Biochemist: What are we starting from?

The target, a GrpB family protein from Actinomycetes: MGVGAFTVRQNAVVRAEWSEAQLGLVKGSVRVLESQPGWPKVFEQLASALRPALGDLAIAVEHVGSTSVPGLPAKPIVDIAIGLAADTQLVDVIAALAPLGYEFRGDKHQDGGWLFVFSTRPLYRVAHVHAVRYGDRQWRAYLRFRDRLRADPAAHRAYARLKRQLAAQHADNRQAYTSAKNSLIAELLSDA

The starting design, an 82-residue minibinder: MAFYFDDRFLRRILAELARFLADDSNNELAIRFFRRFIRAARSAKSEEEAEEAFENFRIALRTVRRYKRNGGHVDDEDFDVF

In silico complex, binder last:
């Protein structure tokens, strides 16, 4: 039984849980949902396929972004960080992830690494994979942001309040929503 | 070491390689994807497993072609992790 056959069965199970967790974002829509307890479950199912496919290409696979923080409102897309081993090449990651249904979308270098997207149907995105060098600045920023919000109730409440306010104020302006978050994100990432 | 090849399967492999290698910027990528395919095909225990290895090879090549066809364009919203 090859990797592709295993992926088909795993994708069917994950689809049921994706629906229960309300994951997926239709093209052009802007949605921010209250926290769903199913988001970590979906991450673990996705990671269970990613880890063996990546093998020694990656040192770690982590749930990051707002869906990784209990109680935090988020867009219904699971963000996954892959911490790449020092000698890992893009071609090897593409070859490992493409059979699982991940599409390579580009390289943002130090501002985000290699991006892969997983969709259940055209334009209906469920997960984003951000592949960066393990231990580099971007890797540490993803984890610091998540860990800060998990551990600091005041930071959690401030960010949750901001996201709800901005979603209400900018329901039809994705750029304004994103831009208005940037200063608080910078504060949360600082070594204060 | 079993290879589940017939003439039709081999022609399909060569056609995919020829199309990809016609673009000089993809030669190293094609070689790496082909090596992965050959390792998987050598480990295959049935014709079905060999066909799956070939499909994975084709999927990898198409992913790179799609990215290059889009001019390497990246949507900034896709990188919004925070």
């Amino acid at each position: 039984m090859g990797v592709g056959a295993f992926t088909v069965r795993q994708n069917a199970v994950v689809r049921a849980e994706w629906s229960e967790a309300q994951l997926g974002l239709v093209k052009g829509s802007v949605r921010v949902l209250e926290s769903q307890p199913g988001w970590p479950k979906v991450f673990e199912q996705l990671a269970s396929a990613l880890r063996p496919a990546l093998g020694d290409l990656a040192i770690a696979v982590e749930h990051v972004g707002s869906t990784s923080v209990p109680g935090l409102p988020a867009k219904p897309i699971v963000d996954i960080a892959i911490g790449l081993a020092a000698d890992t090449q893009l071609v090897d990651v593409i070859a490992a992830l493409a059979p699982l249904g991940y599409e390579f979308r580009g390289d943002k270098h130090q501002d985000g690494g290699w991006l892969f997207v997983f969709s259940t149907r055209p334009l209906y995105r469920v997960a984003h994979v951000h592949a960066v060098r393990y231990g580099d600045r971007q890797w540490r920023a993803y984890l610091r942001f998540r860990d800060r919000l998990r551990a600091d109730p005041a930071a959690h409440r401030a960010y949750a309040r901001l996201k709800r306010q901005l979603a209400a104020q900018h329901a039809d302006n994705r750029q304004a929503y994103t831009s208005a978050k940037n200063s608080l994100i910078a504060e949360l990432l600082s070594d204060a | 070491m079993a290879f589940y090849f017939d003439d039709r399967f081999l022609r399909r492999i060569l056609a995919e390689l020829a199309r990809f290698l016609a673009d000089d910027s993809n030669n190293e990528l094609a070689i790496r994807f082909f090596r992965r395919f050959i390792r998987a095909a050598r480990s295959a225990k049935s014709e079905e497993e060999a066909e799956e290895a070939f499909e994975n090879f084709r999927i990898a090549l198409r992913t790179v072609r799609r990215y290059k066809r889009n001019g390497g364009h990246v949507d900034d919203e896709d990188f919004d992790v925070f």

Structural biologist: The starting design has no reliably placed position on the target. All structures and effects on binding here are computational predictions, not measurements. Each mutant is made from, and compared with, the best design so far, called the template.

Biochemist: Any binding benefit from I59D, R62L and Y67F, in the binder's third helix?

Structural biologist: The old residues have no defined contacts. Yes, a large predicted benefit, and this becomes the template. D59 pairs with target R9, L62 makes no lasting contact, and F67 lies against target strand residues F104, R105 and G106. Charge pairing and ring packing may both help settle the binder.

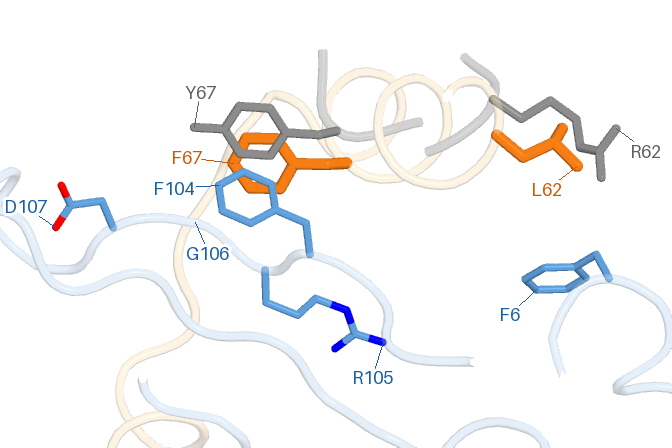
Y67F and R62L near target F104, R105 and G106, with old side chains gray, new ones orange and target residues blue. Each close-up shows one of several predicted models, with close polar atoms joined by dashes; a bond that most other predictions lack is treated as absent in the text.

Biochemist: Claim: the F33V, V74E mutant is a better binder. Agree or disagree?

Structural biologist: Helical F33 rests on target V91, I94 and A95, and loop residue V74 on target G106 and K108. Disagree; it is predicted to bind far worse, with no dependable placement. Valine may suit the helix poorly, or glutamate may disrupt the loop's packing.

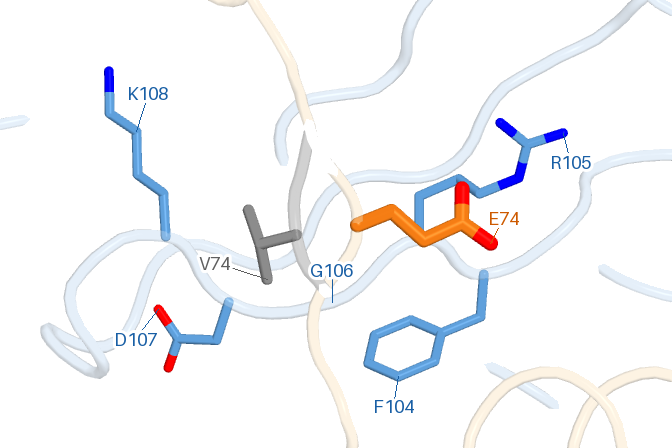
V74E, overlaid on the template's pose, near target G106 and K108.

Biochemist: After L29T, E55P and D76R, how well does it bind?

Structural biologist: L29 touches target V91, E55 pairs with target R9, and D76 grazes target K108 and Q175. Probably far less well, as the predicted pose dissolves. Proline could distort the third helix, and threonine offers less nonpolar surface.

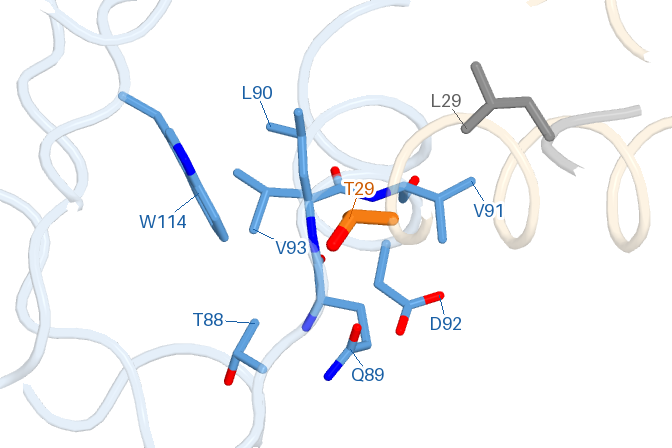
L29T, overlaid on the template's pose, near target L90 and V91.

Biochemist: Could N56E, D76L and E77Y give a tighter hold?

Structural biologist: N56 hydrogen-bonds to target R9, D76 is peripheral, and E77 leans on target R174. No, a much looser predicted hold, without a clear pose. Removing two loop acids near basic target residues may be costly.

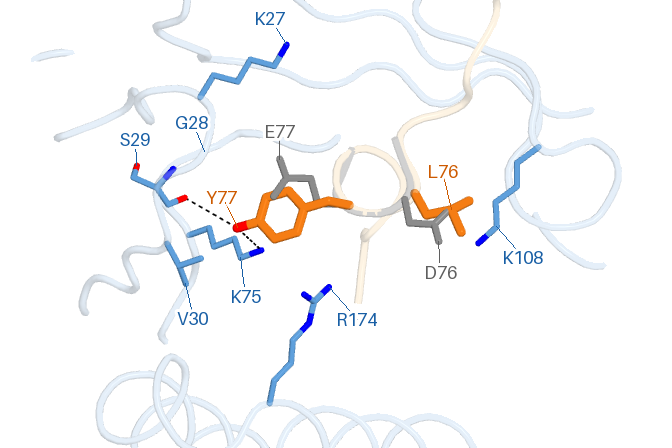
E77Y and D76L near target K27, K108 and R174.

Biochemist: Do R32Q and F33L make it a weaker binder?

Structural biologist: Both second-helix residues touch target V91, and F33 also reaches I94 and A95. No, a stronger one in the prediction, and our new template. Q32 and L33 both contact V91, while binder L29 gains target L90. The smaller leucine may let the helix seat better, though neither substitution is tested alone.

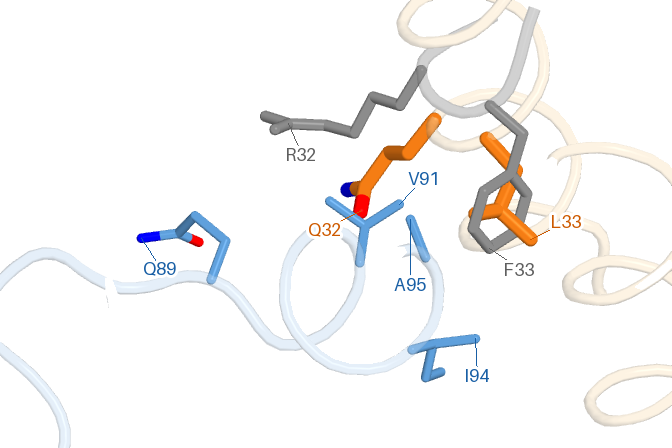
F33L and R32Q near target V91, I94 and A95.

Biochemist: Would Q32M, A60V and D75S help or hurt?

Structural biologist: Q32 touches target V91, A60 skims target I94, A95 and A98, and D75 pairs with target K27. They are predicted to hurt badly, leaving the pose uncertain. Valine may crowd the narrow space between binder and target helices.

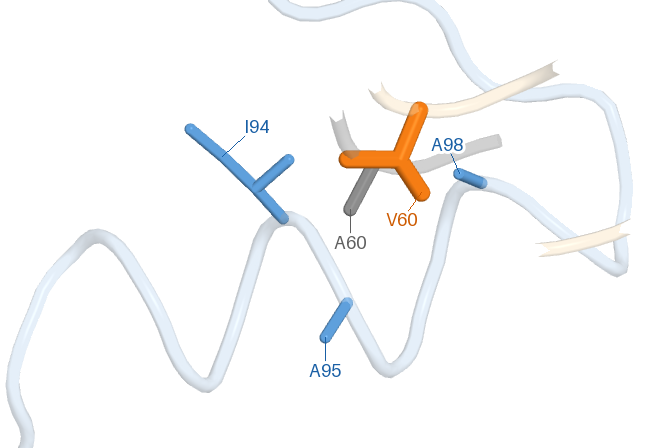
A60V beside target I94, A95 and A98.

Biochemist: Any benefit from F67L and V81T?

Structural biologist: F67 covers target F104 through G106, and V81, in the binder's tail, nestles against target D79, H130 and Y142. None; they are a large predicted liability. T81 adds a hydrogen bond to H130, but L67 misses G106, and binder T63 loses its hydrogen bond to the F104 backbone. Leucine may brace the helix less well than a flat ring.

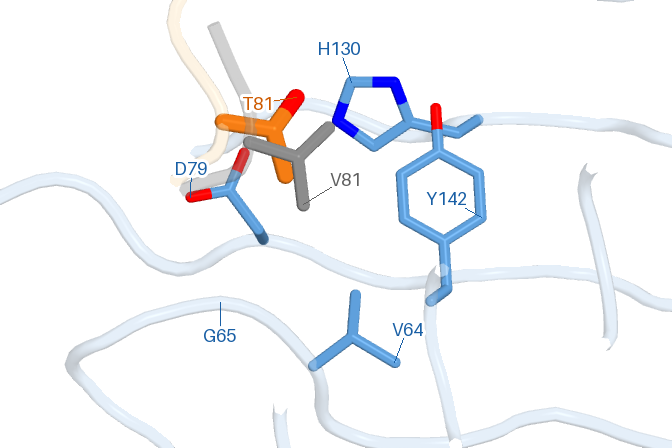
V81T among target D79, H130 and Y142.

Biochemist: Claim: the A60F, R66M, F79I mutant binds better. Agree?

Structural biologist: A60 sits close to the target helix, R66 pairs with target E103, and F79 contacts target D107, K108 and L115. Disagree; predicted binding is far worse, with no settled pose. Crowding at 60 is again plausible, as is the lost salt bridge.

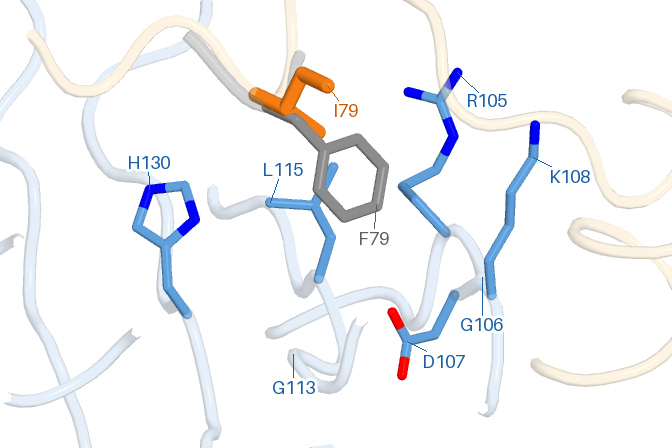
F79I near target D107, K108 and L115.

Biochemist: How well does it bind after L29F and F67R?

Structural biologist: L29 fits against target L90, V91 and I94, and F67 against the strand. Probably much less well; no reliable pose is predicted. Phenylalanine may be too bulky at 29, and arginine would bring positive charge near target R105.

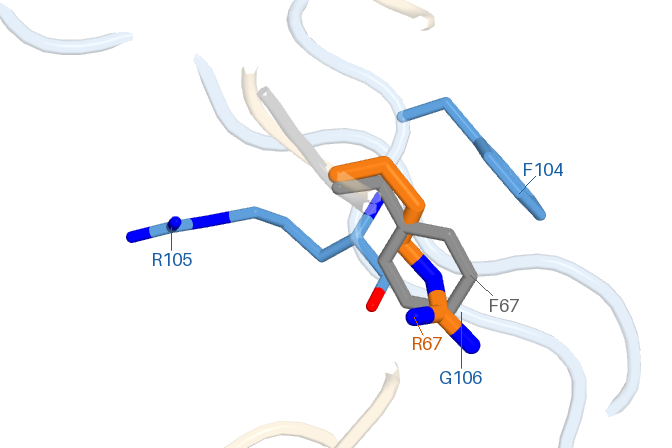
F67R beside target F104, R105 and G106.

Biochemist: Could V74Y, F79D and F82D tighten the hold?

Structural biologist: V74 and F79 flank target K108, while F82 lies among target A141, Y142, F145 and I185. No, the predicted hold is looser, and the pose moves. Y74 extends to target R105 and L115, binder D79 pairs with target K75, and D82 with target K163 and K181. However, binder D80 loses two salt bridges, and the nonpolar packing at 82 disappears. The new charge pairs apparently cannot compensate.

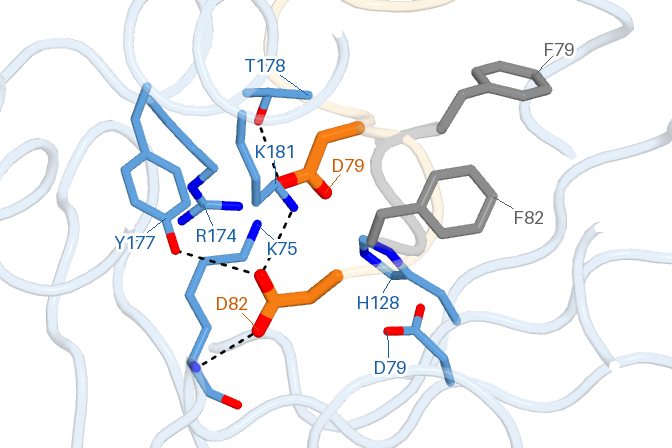
F82D and F79D near target K75, Y177 and K181.

Biochemist: Do Q32E, D75F and E77D weaken binding?

Structural biologist: Q32 touches target V91, D75 pairs with target K27, and E77 contacts target R174. No, predicted binding is about unchanged, so the template stays. E32 keeps V91, but F75 and D77 make no lasting contacts, and binder D78 loses its salt bridges. Extra packing by binder V74 and F79 may offset that.

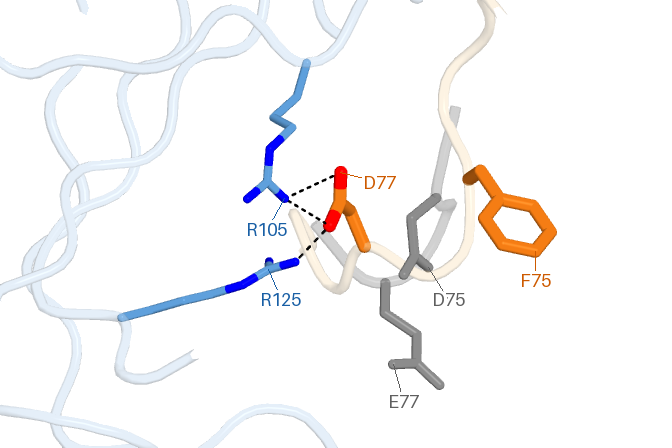
E77D and D75F near target R105 and R125, with the template overlaid on the new pose.

Biochemist: Would T63L and D75F help or hurt?

Structural biologist: T63 hydrogen-bonds to the target's F104 backbone, and D75 pairs with target K27. They hurt greatly in the prediction, leaving no trustworthy pose. Since the previous mutant tolerates D75F, suspicion falls on leucine, which is bulkier than threonine and lacks its hydroxyl.

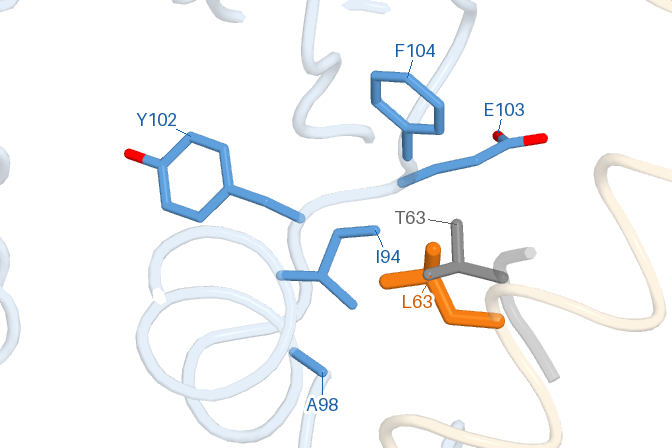
T63L near target Y102, E103 and F104.

Biochemist: Any benefit from R36E and D80A?

Structural biologist: R36 pairs with target D92, and D80 with target K75 and K181. None; they are a severe predicted liability, and the pose is undefined. Glutamate would face a like charge, and alanine cannot form salt bridges, so either could be responsible.

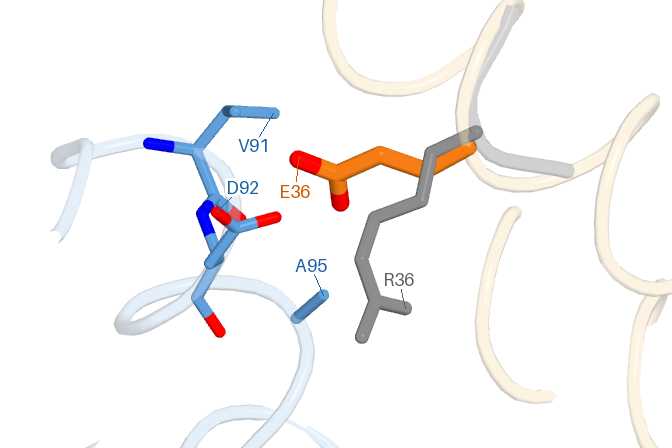
R36E, overlaid on the template's pose, near target D92 and A95.

Biochemist: Claim: the F20E, F82Y mutant is a better binder. Agree?

Structural biologist: F20, in the first helix, has no consistent target contact, and F82 occupies the nonpolar pocket. Agree, it is predicted to bind better and becomes the template. Y82 keeps target Y142, F145 and I185 and adds a hydrogen bond to target Q138. A ring with a polar tip seems to suit this site, although E20, still off the interface, could contribute indirectly.

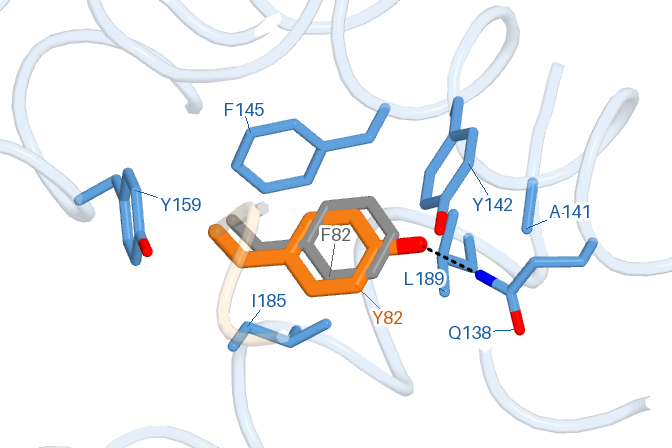
F82Y among target Q138, Y142, F145 and I185.

Biochemist: After A30F, N56Q and F79D, how well does it bind?

Structural biologist: A30 has no regular contact, N56 touches target P99, and F79 lies on target K108, G112 and L115. Probably better, so this mutant is carried forward. F30 stays off the interface, the longer Q56 hydrogen-bonds to the target's A95 backbone, and binder D79 pairs with target K108. F79D also appears in an earlier, poorer mutant, so its value may depend on context, such as keeping a ring at 82.

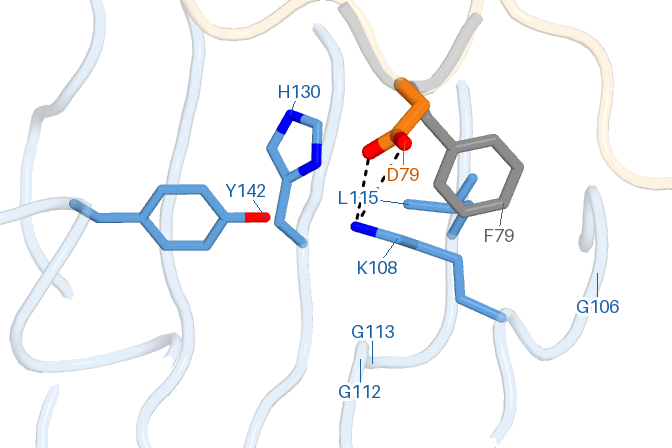
F79D near target K108, G112 and L115.

Biochemist: Which design is best overall?

Structural biologist: That last mutant, with a confidently modelled interface and far better predicted binding than the start: MAFYFDDRFLRRILAELARELADDSNNELFIQLFRRFIRAARSAKSEEEAEEAFEQFRDALLTVRRFKRNGGHVDDEDDDVY

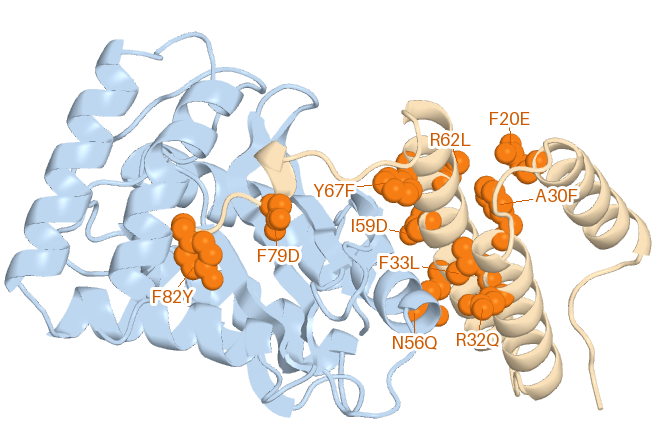
The final complex, with the target pale blue, the binder pale orange and side chains that differ from the start as orange spheres.

Biochemist: So what does this target want from a binder?

Structural biologist: The predictions favor leucines at binder positions 29 and 33 and a small alanine at 60 against the target's L90 to A95 surface, with R36 pairing with target D92 and Q56 reaching the A95 backbone. Along the target's E103 to G106 strand, they favor T63 for hydrogen bonding, R66 for charge pairing and F67 for packing. In the tail, they favor acids at 77 through 80 facing the target's lysines and arginines, valine at 81, and an aromatic ring at 82.

They disfavor bulk at 60 or 63, proline in the third helix, charge reversal at 36, and trading the rings at 67 or 82 for charges. Because the substitutions come in groups, each single-position preference remains an inference.